User: The target is a response regulator receiver domain from Tepidiphilus. What site does this 93-residue minibinder address?

Target sequence: MAKKVLVVDGDENIVIALDFLLRRAGYEVAVARDGEEALSLTDSFAPDLILLETVLPKMDGFELCRRLRQDPRHAGRKILFLTARGREIDRAKGLALGADGYLTKPFSTRELLEHMERLLAPGAA

Starting binder: SPDSYLTVDEIEELLSKMFKKAGDKQIKKYKEKGKSEEEKKKLQEEAITSVKAEAEFLIDLIFGQPEDPEEKKRIQKIIERKAKKFEKRLKAQ

Predicted complex (target, then binder):
């Protein structure tokens, strides 16, 4: 069965590009444009991996990550930040909140897909 | 660039999706509001400028800085060609 990826980004063009790339790589994809939509889709779509921008309407990505980690239904899902915020303090914050990885834009498609495969591999902890 | 998973042809396909979606959105705007011909022309020019800038930004932001000036030229040429088709589509409305 194809792994499920939820893309959370408020930028329509980023979402179009990621949706294209990930479906072509064999993933099942859902999209959320804000943090509230992302919480709803995490329940209904049940993603294996969440690609998460930090700057979002309604609820920022750091707060979303914190909420997901605090909810036993979702605490085990893989979370990879994919964001324009490239400062070391932002990266440290995301990882401290429990994200499984942090990638900054721009990134290569190779880098993203390889990171996702590592996170989704059986036995990944 | 040897580090990209997407070929120039695949980037072109992605750009086609972006321009199509932007065009659908703009045509919907024309239908939802009673606008003068001058207002339509202004919105049309703004939409063309905006989608070109977004395409360039997306290519730089997502795919990074390879470097090869010839590859950059090919991608820019694709963007210009798509923008020309986009403009023609909007003018047909």
């Amino acid at each position: 069965m194809a792994k499920k990826v939820l893309v959370v980004d408020g930028d329509e063009n980023i979402v179009i590009a990621l949706d294209f790339l990930l479906r072509r790589a064999g993933y099942e994809v859902a999209v959320a444009r804000d943090g509230e939509e992302a919480l709803s889709l995490t329940d209904s779509f049940a993603p294996d991996l969440i690609l998460l921008e930090t700057v979002l309407p309604k609820m920022d990505g750091f707060e979303l990550c914190r909420r997901l980690r605090q909810d036993p239904r979702h605490a085990g899902r893989k979370i990879l930040f994919l964001t324009a915020r490239g400062r070391e303090i932002d990266r440290a914050k995301g990882l401290a909140l429990g994200a499984d990885g942090y990638l900054t834009k721009p990134f290569s498609t190779r880098e993203l897909l390889e990171h996702m495969e590592r996170l989704l591999a059986p036995g990944a902890a | 660039s040897p580090d990209s998973y997407l070929t120039v042809d695949e980037i072109e396909e992605l750009l086609s999706k972006m321009f199509k979606k932007a065009g659908d959105k703009q045509i919907k705007k024309y239908k939802e509001k009673g606008k003068s011909e001058e207002e339509k022309k202004k919105l049309q020019e703004e939409a063309i400028t905006s989608v070109k800038a977004e395409a360039e930004f997306l290519i730089d932001l997502i795919f990074g800085q390879p470097e090869d000036p010839e590859e950059k030229k090919r991608i820019q040429k694709i963007i210009e060609r798509k923008a020309k088709k986009f403009e023609k589509r909007l003018k047909a409305q």

Model: A mostly helical face, with greasy target residues such as Ile14, Phe20 and Leu21 alongside polar Glu12, Asn13 and Arg24. All structures and binding effects here are computed predictions, not experimental measurements.

User: The first mutant has glycine in place of binder Leu61, which touches target Ile14 and Lys105, and valine in place of Ile62, which touches target Phe107. Is it predicted to undermine the starting design?

Model: No, it keeps pace, so neither substitution is kept. Gly61 makes little contact, but Val62 reaches target Ile14 and Phe107, perhaps compensating.

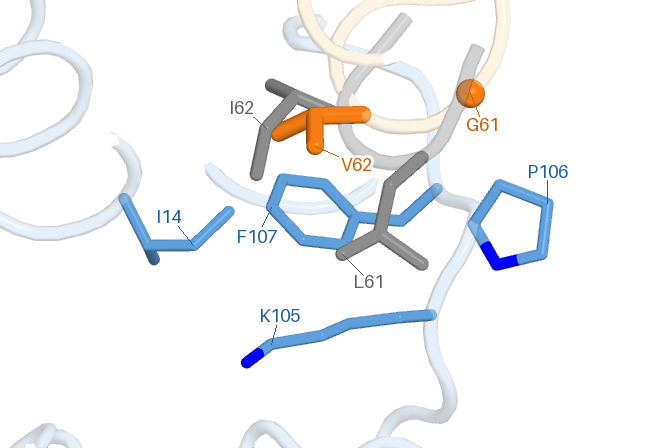
Glycine at 61 and valine at 62 near target Ile14, Lys105 and Phe107, with old side chains gray, new ones orange and target residues blue. Throughout, dashed lines are the polar contacts of just the one model drawn; the description keeps to bonds found in a majority of the models.

User: Take histidine in place of Leu6, aspartate in place of Glu13 and isoleucine in place of Glu54. The originals contact target Leu21, Phe20 and Asn13, respectively. Is predicted affinity lost?

Model: Yes. No reliable pose emerges, so the cause is uncertain, though isoleucine's side chain cannot hydrogen-bond to Asn13 as glutamate does.

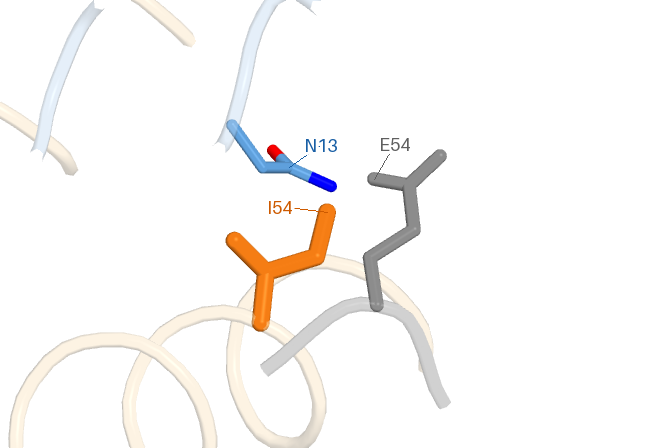
Isoleucine at 54 beside target Asn13.

User: Leu6 touches target Leu21, and Leu14 touches target Ile16, Ala17 and Phe20. Would aspartate in place of Leu6, with tryptophan in place of Leu14, give a better predicted binder?

Model: No, a worse one, without a trustworthy pose. Charge or extra bulk may suit this greasy surface poorly.

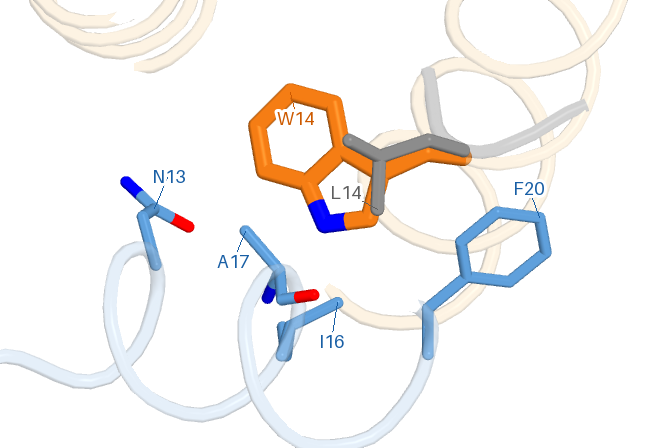
Tryptophan at 14, overlaid on the earlier pose, near target Ile16, Ala17 and Phe20.

User: Characterise serine in place of Glu54, which hydrogen-bonds to target Asn13, with alanine in place of Leu58, which touches target Asn13, Ile14 and Ala17.

Model: Improved predicted binding, making this the incumbent. Ser54 keeps the hydrogen bond, Ala58 touches Asn13, and binder Asp3 gains a salt bridge to target Arg110. Smaller side chains may let the helix settle closer.

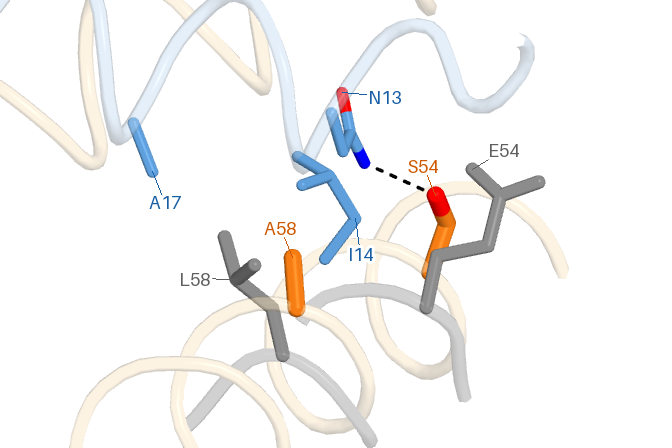
Serine at 54 and alanine at 58 near target Asn13, Ile14 and Ala17.

User: Next are aspartate in place of Ser4, which grazes target Thr109; valine in place of Ile62, now against target Ala17, Leu18 and Phe107; and glutamate in place of Gln65, which has no stable contact. Do they undermine the incumbent in the model?

Model: No, they build on it greatly, and all carry forward. Binder Asp4 and Pro2 form backbone hydrogen bonds with target Arg24. Val62 touches target Ala17, Leu18 and Leu21 and makes a backbone hydrogen bond with Thr109, while Glu65 stays free. Better anchoring of the binder's N-terminal loop may contribute, but no substitution can take sole credit.

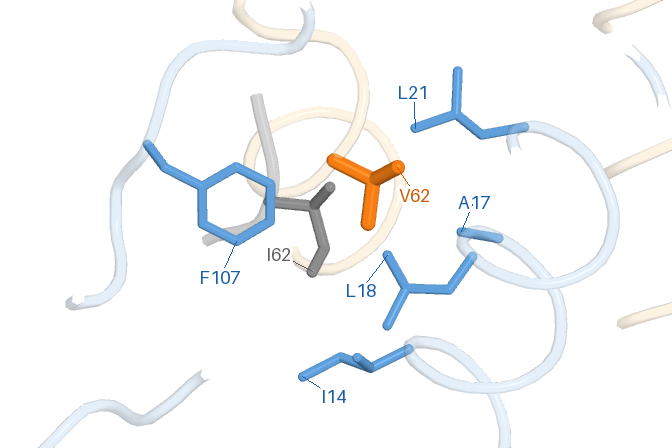
Valine at 62 among target Ala17, Leu18, Leu21 and Phe107.

User: Glu13 rests on target Phe20, and Lys21 on target Glu12 and Ile16. Does arginine in place of Glu13, with glutamate in place of Lys21, lose predicted affinity?

Model: Yes, a great deal. Arg13 only brushes Phe20, and Glu21 retains Ile16 but leaves Glu12, plausibly through repulsion between the acids.

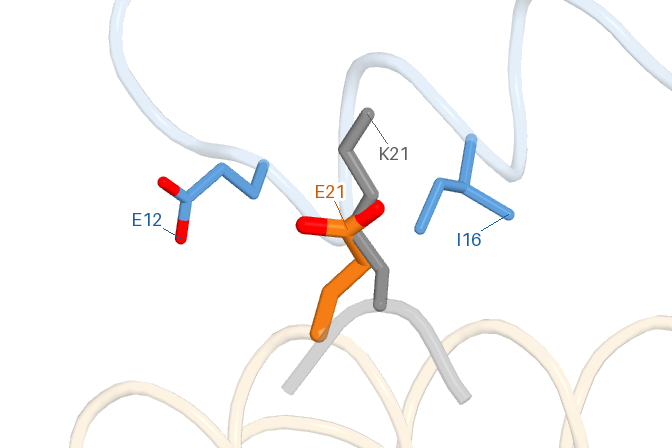
Glutamate at 21 near target Glu12 and Ile16.

User: Would alanine in place of Phe57, which grazes target Ile14, and tyrosine in place of Phe63, which touches target Ala17 and Leu21, make a better predicted binder?

Model: No, a much worse one. Ala57 has no lasting contact, and Tyr63 merely skims target Thr109. Its hydroxyl may fit the hydrophobic patch poorly.

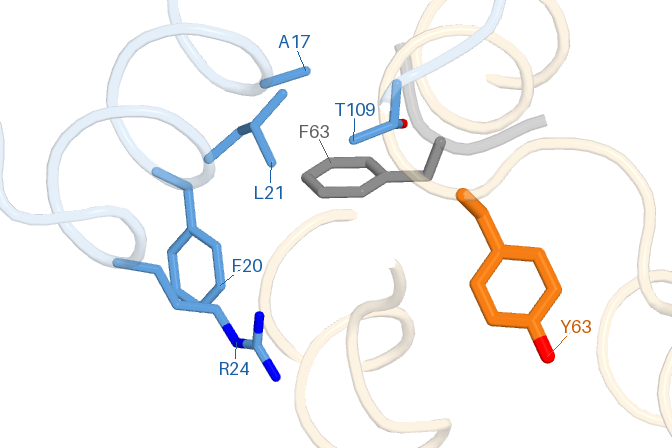
Tyrosine at 63 near target Ala17, Leu21 and Thr109.

User: Characterise phenylalanine in place of Lys17, which brushes target Ile16 and Phe20, with leucine in place of Phe63, which sits on target Ala17 and Leu21.

Model: Severely impaired predicted binding. Without a dependable pose, contacts cannot explain it, but being hydrophobic appears insufficient.

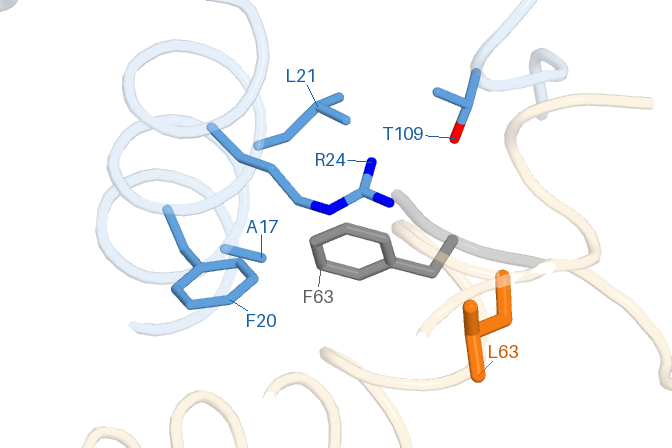
Leucine at 63 near target Ala17, Phe20 and Leu21.

User: Consider arginine in place of Glu13, which lies against target Phe20, with glutamine in place of Val51, which grazes target Asn13. Is the incumbent predicted to be undermined?

Model: No, this mutant builds on it and replaces it. Gln51 hydrogen-bonds to Asn13, the likelier source of the gain, since Arg13 hardly meets Phe20. That also points toward Glu21 as the problem in the earlier arginine mutant.

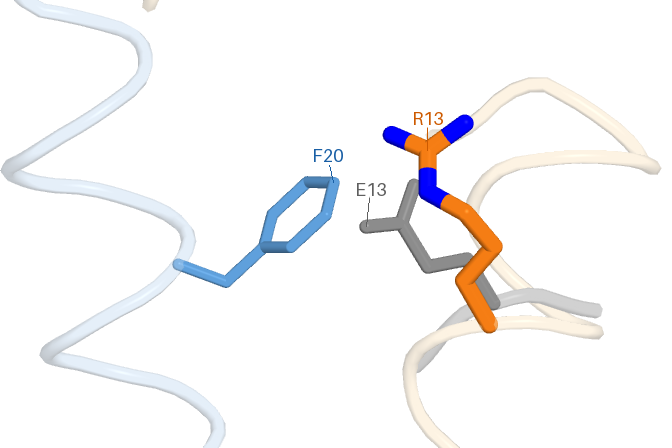
Arginine at 13 beside target Phe20.

User: Asp4 has a backbone hydrogen bond with target Arg24, which Tyr5 grazes. Does glutamate in place of Asp4, with leucine in place of Tyr5, lose predicted affinity?

Model: Yes, heavily. Both contacts persist, so they leave the loss unexplained.

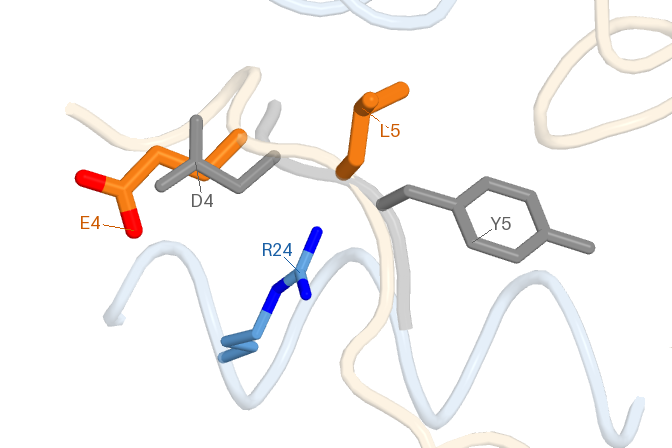
Glutamate at 4 and leucine at 5 beside target Arg24.

User: Take glutamine in place of Asp3, which touches target Thr109 and pairs with Arg110; serine in place of Gln51, bonded to target Asn13; and threonine in place of Phe63, on target Ala17 and Leu21. Is that a better predicted binder?

Model: No, a far worse one. Neutral Gln3 loses the salt bridge, short Ser51 the hydrogen bond and Thr63 the hydrophobic packing. Any of these could matter.

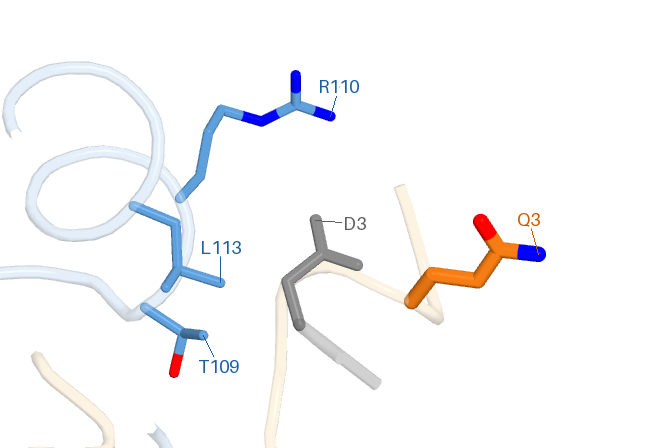
Glutamine at 3 near target Thr109, Arg110 and Leu113.

User: Characterise alanine in place of Glu46, which has no regular target contact, with leucine in place of Gln51, a hydrogen-bond partner of target Asn13.

Model: Greatly impaired predicted binding. Ala46 stays clear, Leu51 only grazes Asn13, and binder Pro2 loses its contacts. Position 51 probably needs both reach and polarity, as valine, serine and leucine all miss that bond.

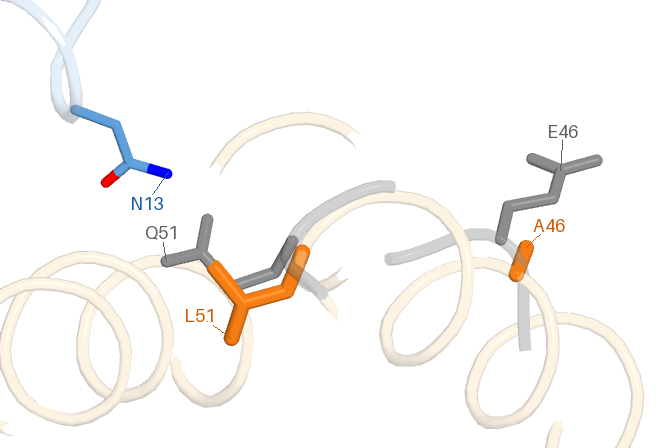
Alanine at 46 and leucine at 51, with target Asn13.

User: Gln44 has no steady target partner, while Leu61 touches target Ile14, Lys105 and Pro106. Does alanine in place of Gln44, with glycine in place of Leu61, undermine predicted binding?

Model: Yes, it undermines it. Ala44 makes no stable contact, and Gly61 only skims the target's loop. Lost packing may be responsible, although this glycine is tolerated in the first mutant, where valine arrives at 62 alongside it.

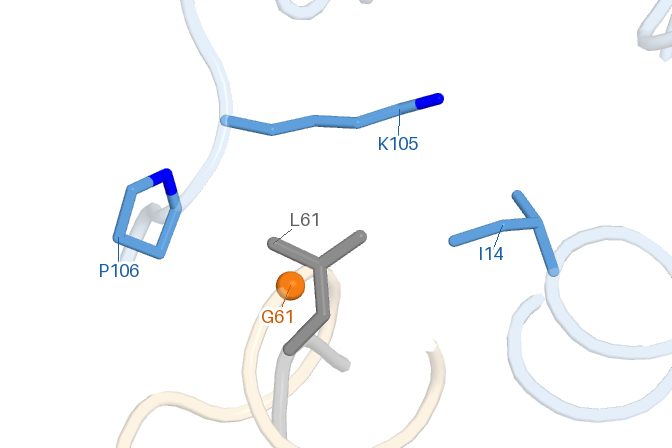
Glycine at 61 near target Ile14, Lys105 and Pro106.

User: Pro2 touches target Ala25 and Leu113 and bonds to Arg24 through backbone, while Ala58 touches target Asn13 and Ile14. Does asparagine in place of Pro2, with threonine in place of Ala58, lose predicted affinity?

Model: Yes, affinity is lost. Thr58 keeps alanine's contacts, but Asn2 holds none, suggesting that proline's rigid, nonpolar ring helps seat the loop.

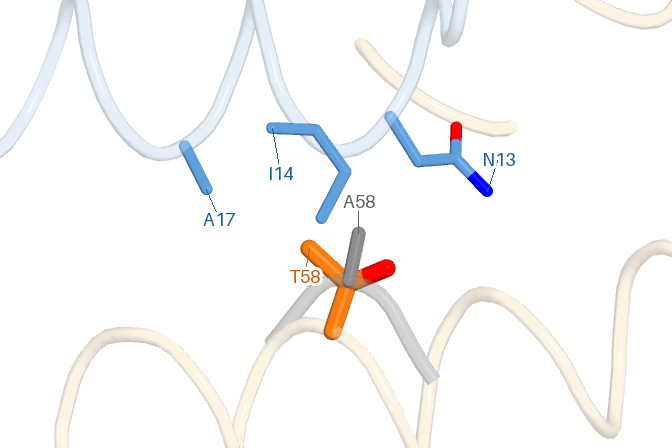
Threonine at 58 near target Asn13, Ile14 and Ala17.

User: Would asparagine in place of Pro2 with glycine in place of Leu61, both originals making the contacts just described, give a better predicted binder?

Model: No, a much worse one. Asn2 disengages, Gly61 scarcely reaches target Pro106 and Phe107, and binder Asp3 loses its salt bridge. Weakening separate anchors probably compounds the damage.

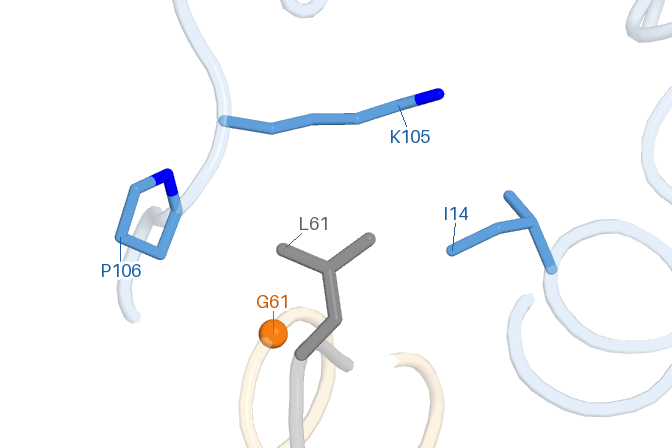
Glycine at 61 beside target Ile14, Lys105 and Pro106.

User: Characterise arginine in place of Lys21, which touches target Glu12 and Ile16, with methionine in place of Phe63, which covers target Ala17 and Leu21.

Model: Strongly impaired predicted binding. Arg21 forms a salt bridge with Glu12 but approaches the target's positive Arg33, while Met63 only brushes target Thr109. Repulsion or lost packing may outweigh the new bridge.

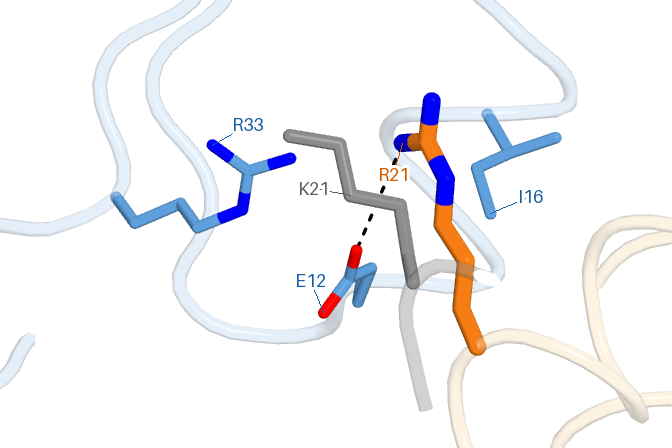
Arginine at 21 near target Glu12, Ile16 and Arg33.

User: Which design is best overall?

Model: The incumbent, carrying Asp4, Arg13, Gln51, Ser54, Ala58, Val62 and Glu65. It has a confidently modelled interface and is predicted to bind far better than the start.

Final binder: SPDDYLTVDEIERLLSKMFKKAGDKQIKKYKEKGKSEEEKKKLQEEAITSQKASAEFAIDLVFGEPEDPEEKKRIQKIIERKAKKFEKRLKAQ

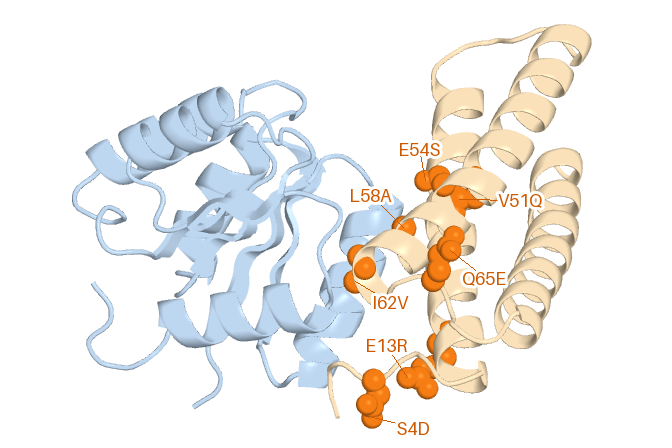
The final complex, with the target pale blue, the binder pale orange and changed side chains as orange spheres.

User: What does this target want from a binder?

Model: The predictions favor hydrophobic cover with polar anchors around it. Binder Leu14 and Met18 cover target Ile16 and its neighbours, Val62 and Phe63 sit on target Ala17 and Leu21, and Leu61 lies against target Ile14 and Pro106. Target Asn13 suits a long polar Gln51 and a short Ser54, with small Ala58 alongside. In the binder's loop, Pro2 and Asp4 hold target Arg24 through backbone bonds, while acidic Asp3 pairs with target Arg110. Binder Glu10 also forms a salt bridge with Arg24.

The predictions argue against replacing binder Phe63 or Pro2, removing the hydrogen bond at 51, or putting an acid opposite target Glu12. Every mutant combines substitutions, so these individual preferences remain inferences.